The target was a PD(D/E)XK endonuclease domain-containing protein from Bacillota, possibly a single domain of the full protein. Its site consisted of several β-strands and neighboring loops, presenting both nonpolar side chains and backbone groups available for hydrogen bonding.

Target sequence: MDNNTISTGNCGEYFVAAELERRGYTVAIPMSNVEDFDILAINRKTHKQIAVQIKTNKTEKKFWMLKKRNEELVGENVYYVFVILNGLNNPEYHIVPSTIVSNSIKEQYIKWLEAPGKNGQQHNDSTIRKFYDIDDLYLDNWEALEK

Starting design, an 88-residue minibinder: MLEKIIKKTFKKLKLKKKDFEVVEKTENSVLFKHKKTGAILNISKLAHIYQVTLEKEGEVTFYVFLNDDGKLKFELIARGKIGELKNQ

Here is the predicted structure of the unmutated complex.
């Protein structure tokens, strides 16, 4: 195994910040955790303000772990950037509006909760949520930030 | 709630609302432009917070209003962060 292990969360944040900067956003990375946002930014041309939550994984699986609270993290100009690091190769970015993420994780969780478990039993309530982009619908979807 | 945030923003930043004109306003956001200097004061609700940016003289300052135990708290997040080195 190559030692491509990297500080996953910090690395993803730095990559996303760099992508936003070169795409014309002025980026602020809060020194302390501003509730639920890893990046705050403003478009230098339009002055559009955005807030971004970043979720990064090292695997090539097209899903990211979220929590029940993410169902409520919804707002105009609030976005997620889901990152796959790919070791020392170029990262993969999936850009998704918060309303889509909220609706997707709610729907997936309800379907999971109502489906029978492995032994036909009912699932217990959980705070875990998952967002999937298996079909790459949001891959490199940077234009969503412009609306 | 936006009107309350607007009033507090002008007070906290020691700016006079009469010096600014409204360029754009929605239920959850407002963009002000200083009538003389062209400075941009932009306030937007981003889910459960309000972000305030002040753009002037080539700098951007980021602030947020946070709800801390039932009280609005005004926090400076970053100031003057341009973050680009590519043009030279």
């Amino acid at each position: 195994m190559d030692n491509n292990t990297i500080s996953t969360g910090n690395c993803g944040e730095y990559f996303v910040a760099a992508e936003l900067e070169r795409r014309g956003y002025t980026v602020a990375i809060p020194m302390s955790n501003v509730e639920d946002f890893d990046i705050l930014a403003i478009n230098r041309k339009t002055h559009k303000q955005i807030a971004v939550q970043i979720k990064t994984n090292k695997t090539e699986k097209k899903f990211w772990m979220l929590k029940k609270r993410n169902e409520e993290l919804v707002g105009e100009n609030v976005y997620y950037v889901f990152v796959i690091l790919n070791g020392l190769n170029n990262p993969e970015y999936h850009i998704v509006p918060s309303t889509i993420v909220s609706n997707s994780i709610k729907e997936q969780y309800i379907k999971w909760l109502e489906a029978p478990g492995k032994n036909g039993q009912q699932h217990n309530d959980s705070t875990i949520r998952k967002f999937y982009d298996i079909d790459d619908l949001y891959l490199d979807n940077w234009e969503a930030l412009e609306k | 709630m936006l009107e309350k945030i607007i009033k507090k923003t002008f007070k906290k930043l020691k700016l006079k609302k009469k010096d600014f004109e409204v360029v754009e306003k929605t239920e959850n956001s407002v963009l002000f432009k200083h009538k003389k200097t062209g400075a941009i004061l932009n306030i937007s609700k981003l889910a459960h917070i309000y972000q305030v940016t002040l753009e002037k003289e080539g700098e951007v300052t980021f602030y947020v209003f946070l709800n801390d135990d039932g009280k609005l708290k005004f926090e400076l997040i970053a100031r003057g962060k341009i973050g680009e080195l590519k043009n030279q």

In the starting design, binder N42 and S44 in strand 3 made backbone hydrogen bonds with target Q49. Binder L46 rested against target A51 and N77, binder H48 and I49 met target F37, and binder F62 covered target T26, A28, L40, A41 and I42. None of the binders was made or assayed, so all structures and outcomes are predictions.

The first variant, N42V+D68K, scored far above the starting design. Binder N42 had hydrogen-bonded to the backbone of target H47. Valine gave up that bond, kept the backbone bond to target Q49 and added contact with target I42, while binder Q51 gained a bond to the backbone of target A41 and binder E55 lost its contacts. Binder position 68 had no steady partner before or after. A nonpolar, strand-favoring valine was the likelier cause, although the edits were not separated. Both were carried forward in the running best.

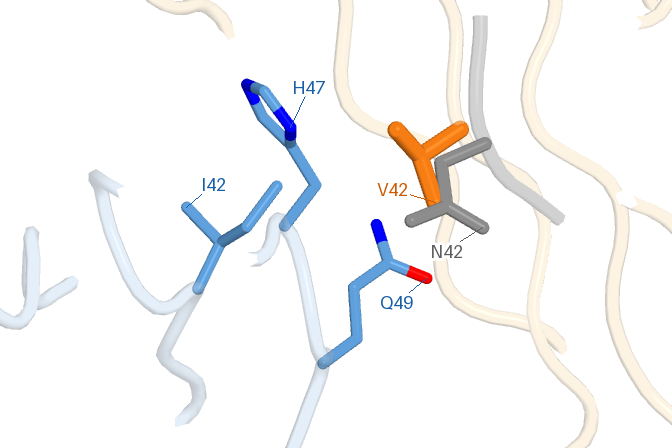
N42V is shown with target I42, H47 and Q49, with the old side chain in gray, the new one in orange and target residues in blue. The close-ups each come from a single predicted structure, whose polar contacts are dashed; the text counts only contacts that most of the models share.

I40T+Q51Y underperformed the running best in silico by a wide margin. In binder strand 3, threonine kept little of the contact that isoleucine had made with target H47. In strand 4, tyrosine retained the bond to the backbone of target A41 and added packing against target L40 and A41. Lost nonpolar cover or a crowded ring could have been responsible.

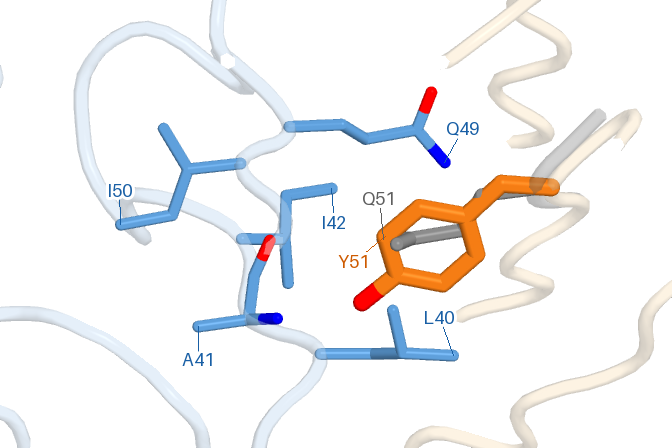
Q51Y is shown with target L40, A41, I42, Q49 and I50.

On its own, L46F scored far below the running best. The leucine in binder strand 3 had sat against target I50, A51 and N77, and phenylalanine also reached target F37, Q49 and V78. The wider reach did not help, which suggested that the rigid ring fitted this spot less well than leucine.

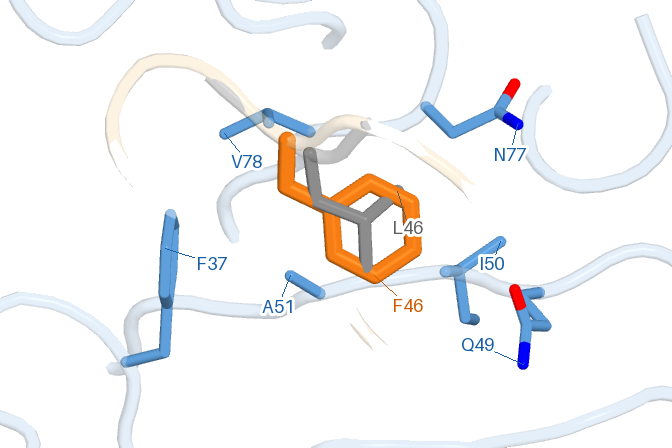
L46F is drawn among target F37, Q49, I50, A51, N77 and V78.

E84G scored about level with the running best. Neither glutamate nor glycine at this binder loop position engaged the target steadily, which probably explained why removing the charge mattered so little. The edit was not retained.

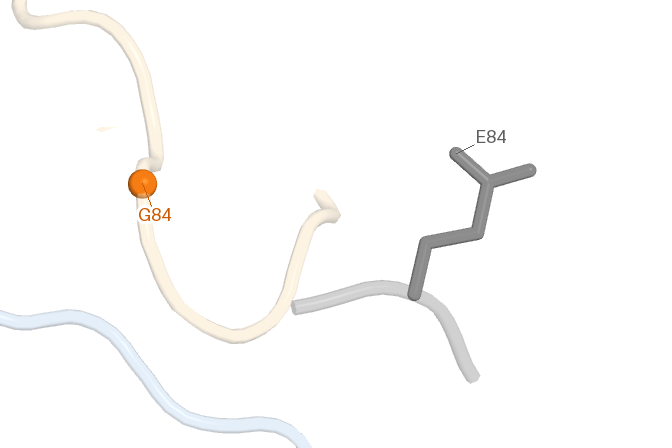
E84G is shown with the old binder laid onto the new pose and no target residue near enough to draw.

With V64W, the score fell far below that of the running best. The valine in binder strand 5 had only grazed target V34 and L40, whereas tryptophan pressed against both and against target F37. However, binder L46 lost target I50, and binder Q51 lost its bond to target A41. The bulky indole appeared to make its contacts at the expense of others.

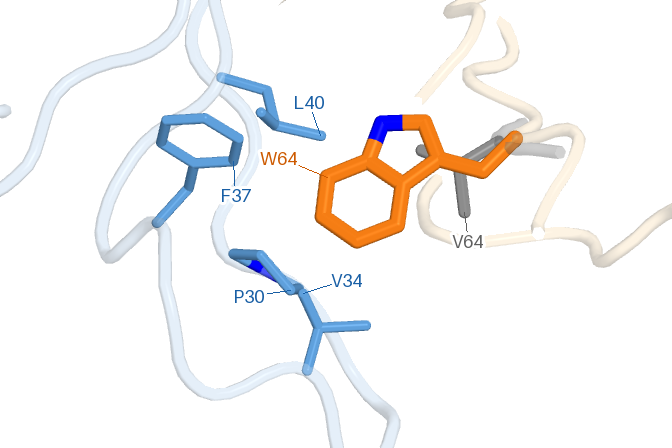
V64W appears with target P30, V34, F37 and L40.

Q88W made no appreciable difference in silico and was not kept. The binder's last residue had no lasting target contact as either glutamine or tryptophan, so the added nonpolar surface apparently went unused. A contact between binder I82 and target R44 disappeared without evident cost.

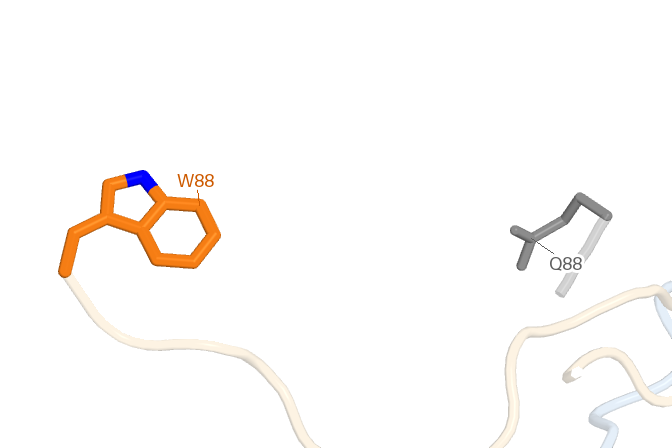
Q88W is shown with the old binder overlaid on the new pose and no target residue within drawing range.

V64Y scored below the running best. Tyrosine made firmer contact with target V34 than the binder's valine had, and binder I49 gained target L40, so the contacts alone did not explain the decline. The penalty was smaller than for tryptophan, consistent with a position that became less accommodating as the side chain grew.

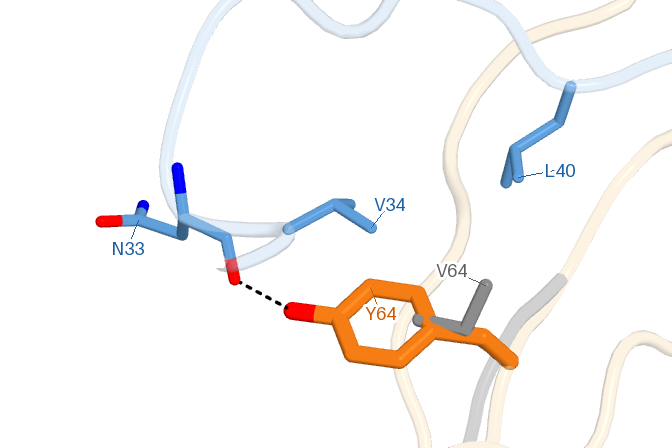
V64Y is drawn with target N33, V34 and L40.

The next variant, L46K+Q51H, heavily underperformed the running best in silico. Binder L46 had packed against target I50, A51 and N77, and binder Q51 had bonded to the backbone of target A41. The variant could not be placed reliably on the target, leaving its new contacts unknown. Putting a charge in leucine's largely nonpolar surroundings was a plausible cost, but histidine may also have contributed.

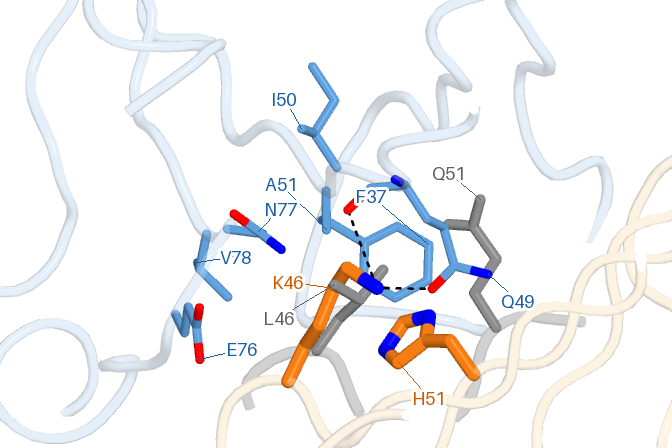
L46K+Q51H is shown with target F37, Q49, I50, A51, E76, N77 and V78.

Q51N+L85S performed on a par with the running best in silico. The shorter amide at binder position 51 hydrogen-bonded to target Q49 in place of the A41 backbone, and binder L46 picked up contact with target Q49. Binder loop position 85 had no steady partner in either form. The bond to A41 therefore seemed replaceable. Neither edit was carried forward.

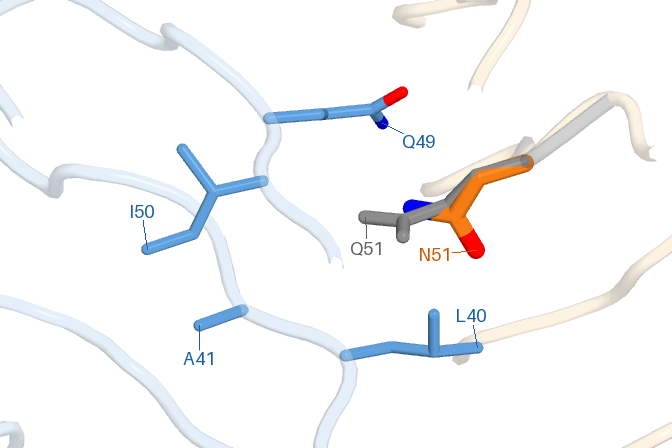
Q51N appears with target L40, A41, Q49 and I50.

H48F+F62Y scored far below the running best. Binder H48 had hydrogen-bonded to target D36 and lain against target D36 and F37. Phenylalanine, whose side chain cannot form that bond, lay instead against target R69, E72 and L73. Tyrosine at binder position 62 bonded to the backbone of target T26 but lost target V27 and I42. Either the rearranged loop contacts or a hydroxyl on a mostly nonpolar patch could have accounted for the drop.

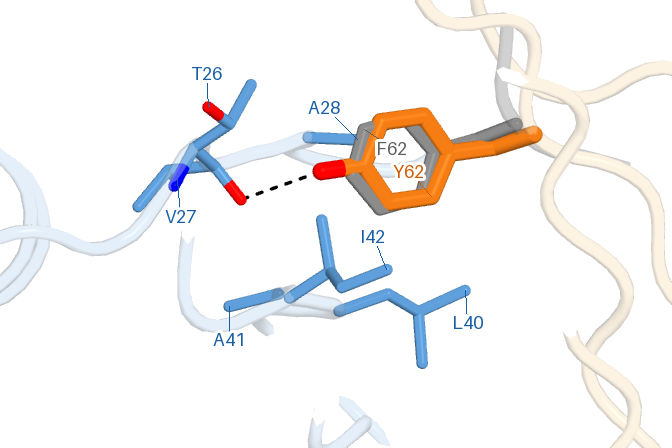
F62Y is shown with target T26, V27, A28, L40, A41 and I42.

For V60I+E84G, the score was essentially unchanged, and the running best stood. Valine in binder strand 5 had packed against target T26, while isoleucine only brushed target T26 and I42. Binder position 84 again had no steady contact. Since E84G had been neutral alone, the extra methylene at position 60 appeared to be tolerated without benefit.

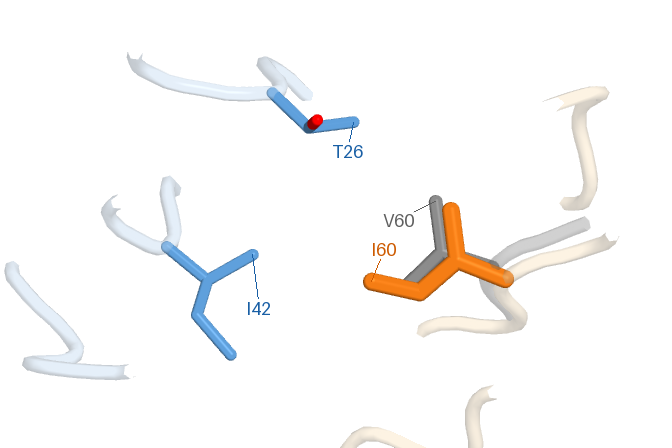
V60I is drawn with target T26 and I42.

L46I+I77W fell far below the running best in silico. Isoleucine at binder position 46 exchanged target A51 for Q49. Tryptophan in binder strand 6 kept target P30 and V34 but exchanged L40 for S32. Each edit thus traded a nonpolar partner for a polar one, a possible source of the loss, though their shares could not be separated.

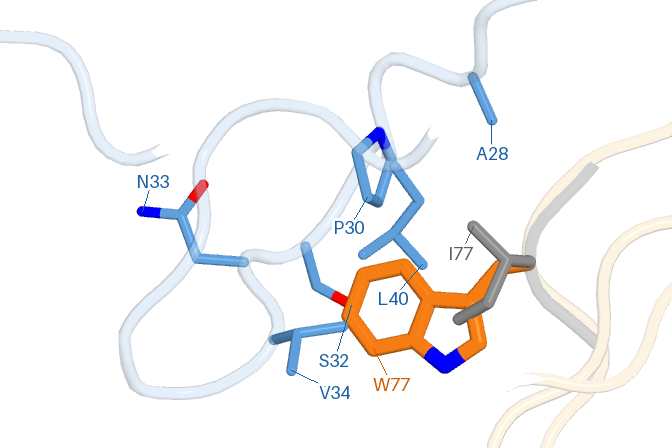
I77W appears with target A28, P30, S32, N33, V34 and L40.

I43Q+Q51N also scored far below the running best. Binder position 43 had only marginal contact with target Q49 before and after, and binder N51 again bonded to that residue. Binder L46 lost target N77, and binder I82 lost target R44. Because Q51N had been tolerated alongside L85S, I43Q was the likelier cause. Side chains alternate along a strand, so this isoleucine, lying between two target-facing residues, may have supported the binder's own core.

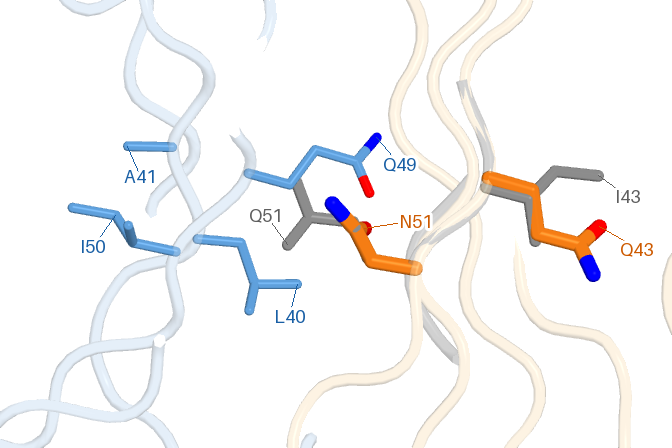
I43Q+Q51N is shown with target L40, A41, Q49 and I50.

L46F+G83F underperformed the running best in silico by a large margin. Binder F46 spread onto target F37, Q49 and V78 as before, and the hydrogen bond from binder Q51 moved from the backbone of target A41 to that of I50. Binder G83 had skimmed target R44, whereas F83 found no steady partner. The earlier result for L46F alone suggested that it was enough to explain the drop.

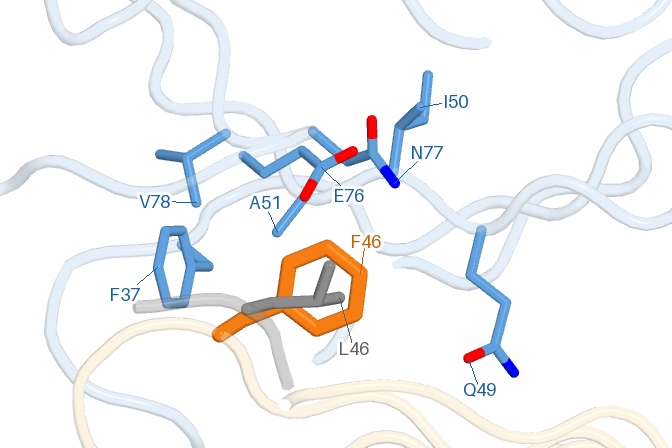
L46F is drawn with target F37, Q49, I50, A51, E76, N77 and V78.

The single edit Q51L outperformed the running best in silico and was carried forward. Leucine gave up glutamine's hydrogen bond to the backbone of target A41, kept contact with target Q49 and added packing against target L40. A medium-sized aliphatic side chain probably suited this spot because it covered L40 without the cost of stripping water from an amide. That reading agreed with the apparent tolerance of asparagine and with the low scores of the paired variants carrying tyrosine or histidine.

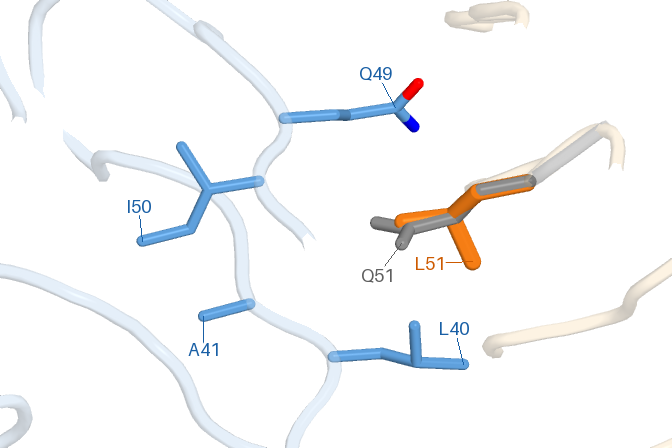
Q51L is shown with target L40, A41, Q49 and I50.

Added to that design, L66H+G80I scored above it and became the running best. Binder L66 had lain at the fringe of target N33 and V34, and histidine settled against V34. In binder strand 6, isoleucine reached target T26 and A28, where glycine had made no steady contact. Binder H48 also gained a bond to the backbone of target E35, and binder L46 gained target Q49. Broader packing plausibly explained the gain, but neither edit was tested alone.

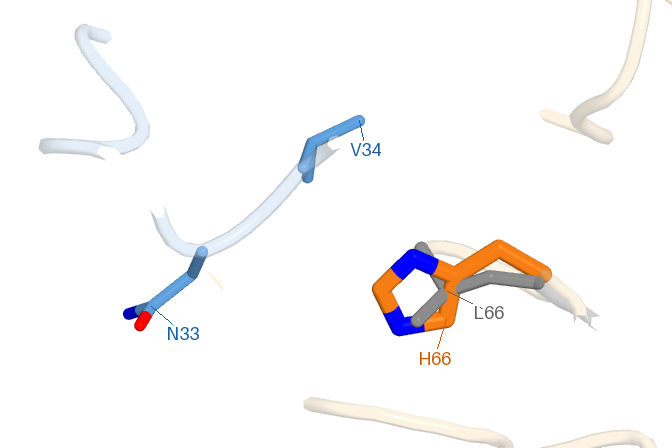
L66H appears with target N33 and V34.

S44A+V64R scored below the new running best. Alanine at binder position 44 preserved the backbone bond to target Q49 but lost serine's additional hydrogen bond and packing there. Arginine formed a salt bridge with target E35 in place of valine's contact with target V34. Binder I49 and H66 also lost V34, and binder N28 lost a bond to target E76. The salt bridge and a new contact between binder I82 and target T26 apparently did not offset these losses.

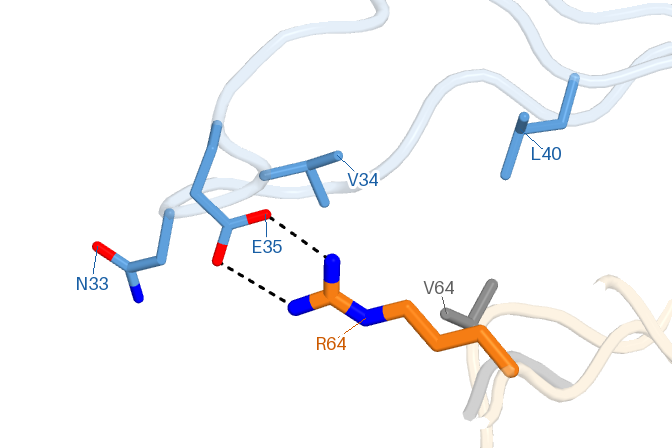
V64R is drawn with target N33, V34, E35 and L40.

I49A underperformed the running best in silico. The isoleucine in binder strand 4 had packed against target V34 and F37, and alanine held neither. Binder L46 shifted from target Q49 and I50 toward F37, binder A47 met target L73, and binder N28 lost its bond to target E76. A methyl group was probably too short to span this nonpolar part of the target loop.

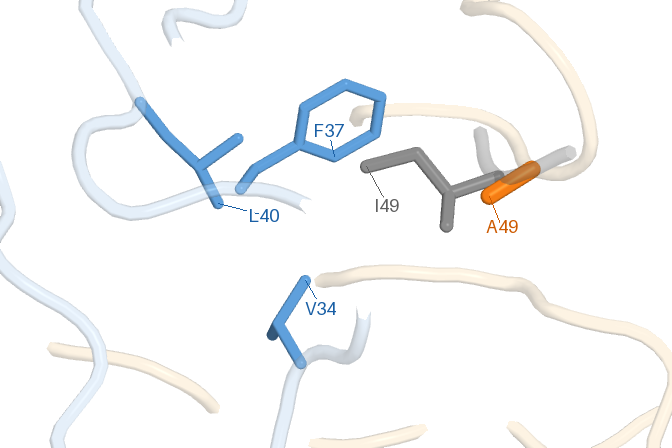
I49A is shown with target V34, F37 and L40.

The best design overall carried N42V+Q51L+L66H+D68K+G80I. It scored far above the starting design, and its interface was predicted with confidence.

Final sequence: MLEKIIKKTFKKLKLKKKDFEVVEKTENSVLFKHKKTGAILVISKLAHIYLVTLEKEGEVTFYVFHNKDGKLKFELIARIKIGELKNQ

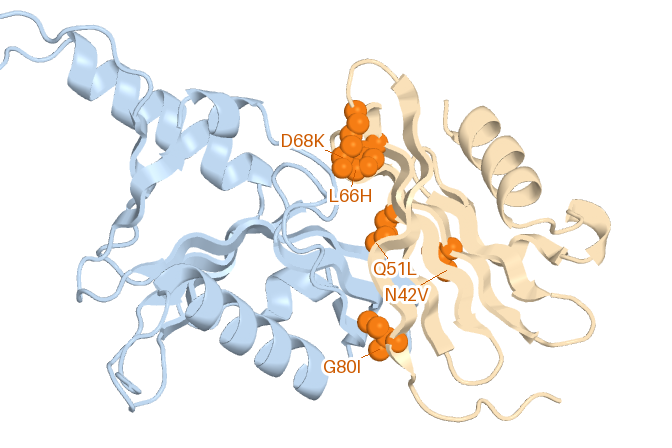
The whole final complex is shown with the target in pale blue, the binder in pale orange and the side chains that differ from the start as orange spheres.

Overall, the predictions favored a binder strand hydrogen-bonded to target Q49 and surrounded by closely fitting nonpolar side chains. Binder V42 and S44 supplied the backbone bonds, and the small hydroxyl side chains of binder S44 and T53 added further bonds. Leucine was preferred at binder position 46, against target I50, A51 and N77, and at position 51, against target L40. The target loop around V34 and F37 was best served by binder I49 and a compact V64, accompanied by H48 and H66, with binder K68 bonding to the backbone of target N33 in the final model. Binder F62 and I80 covered target T26 and A28, binder I77 met target P30, and binder I40 met target H47, although support for these choices came only from paired edits.

The predictions disfavored aromatic rings at binder positions 46 and 64 and shortening of binder I49. With less certainty, they also disfavored a charge at binder position 46 or 64, a ring at 51, and polar replacements at 40 or 43. Edits at binder positions 84, 85 and 88 offered no evident gain. Side chains matched to the available space generally fared better than those that simply touched more of the target.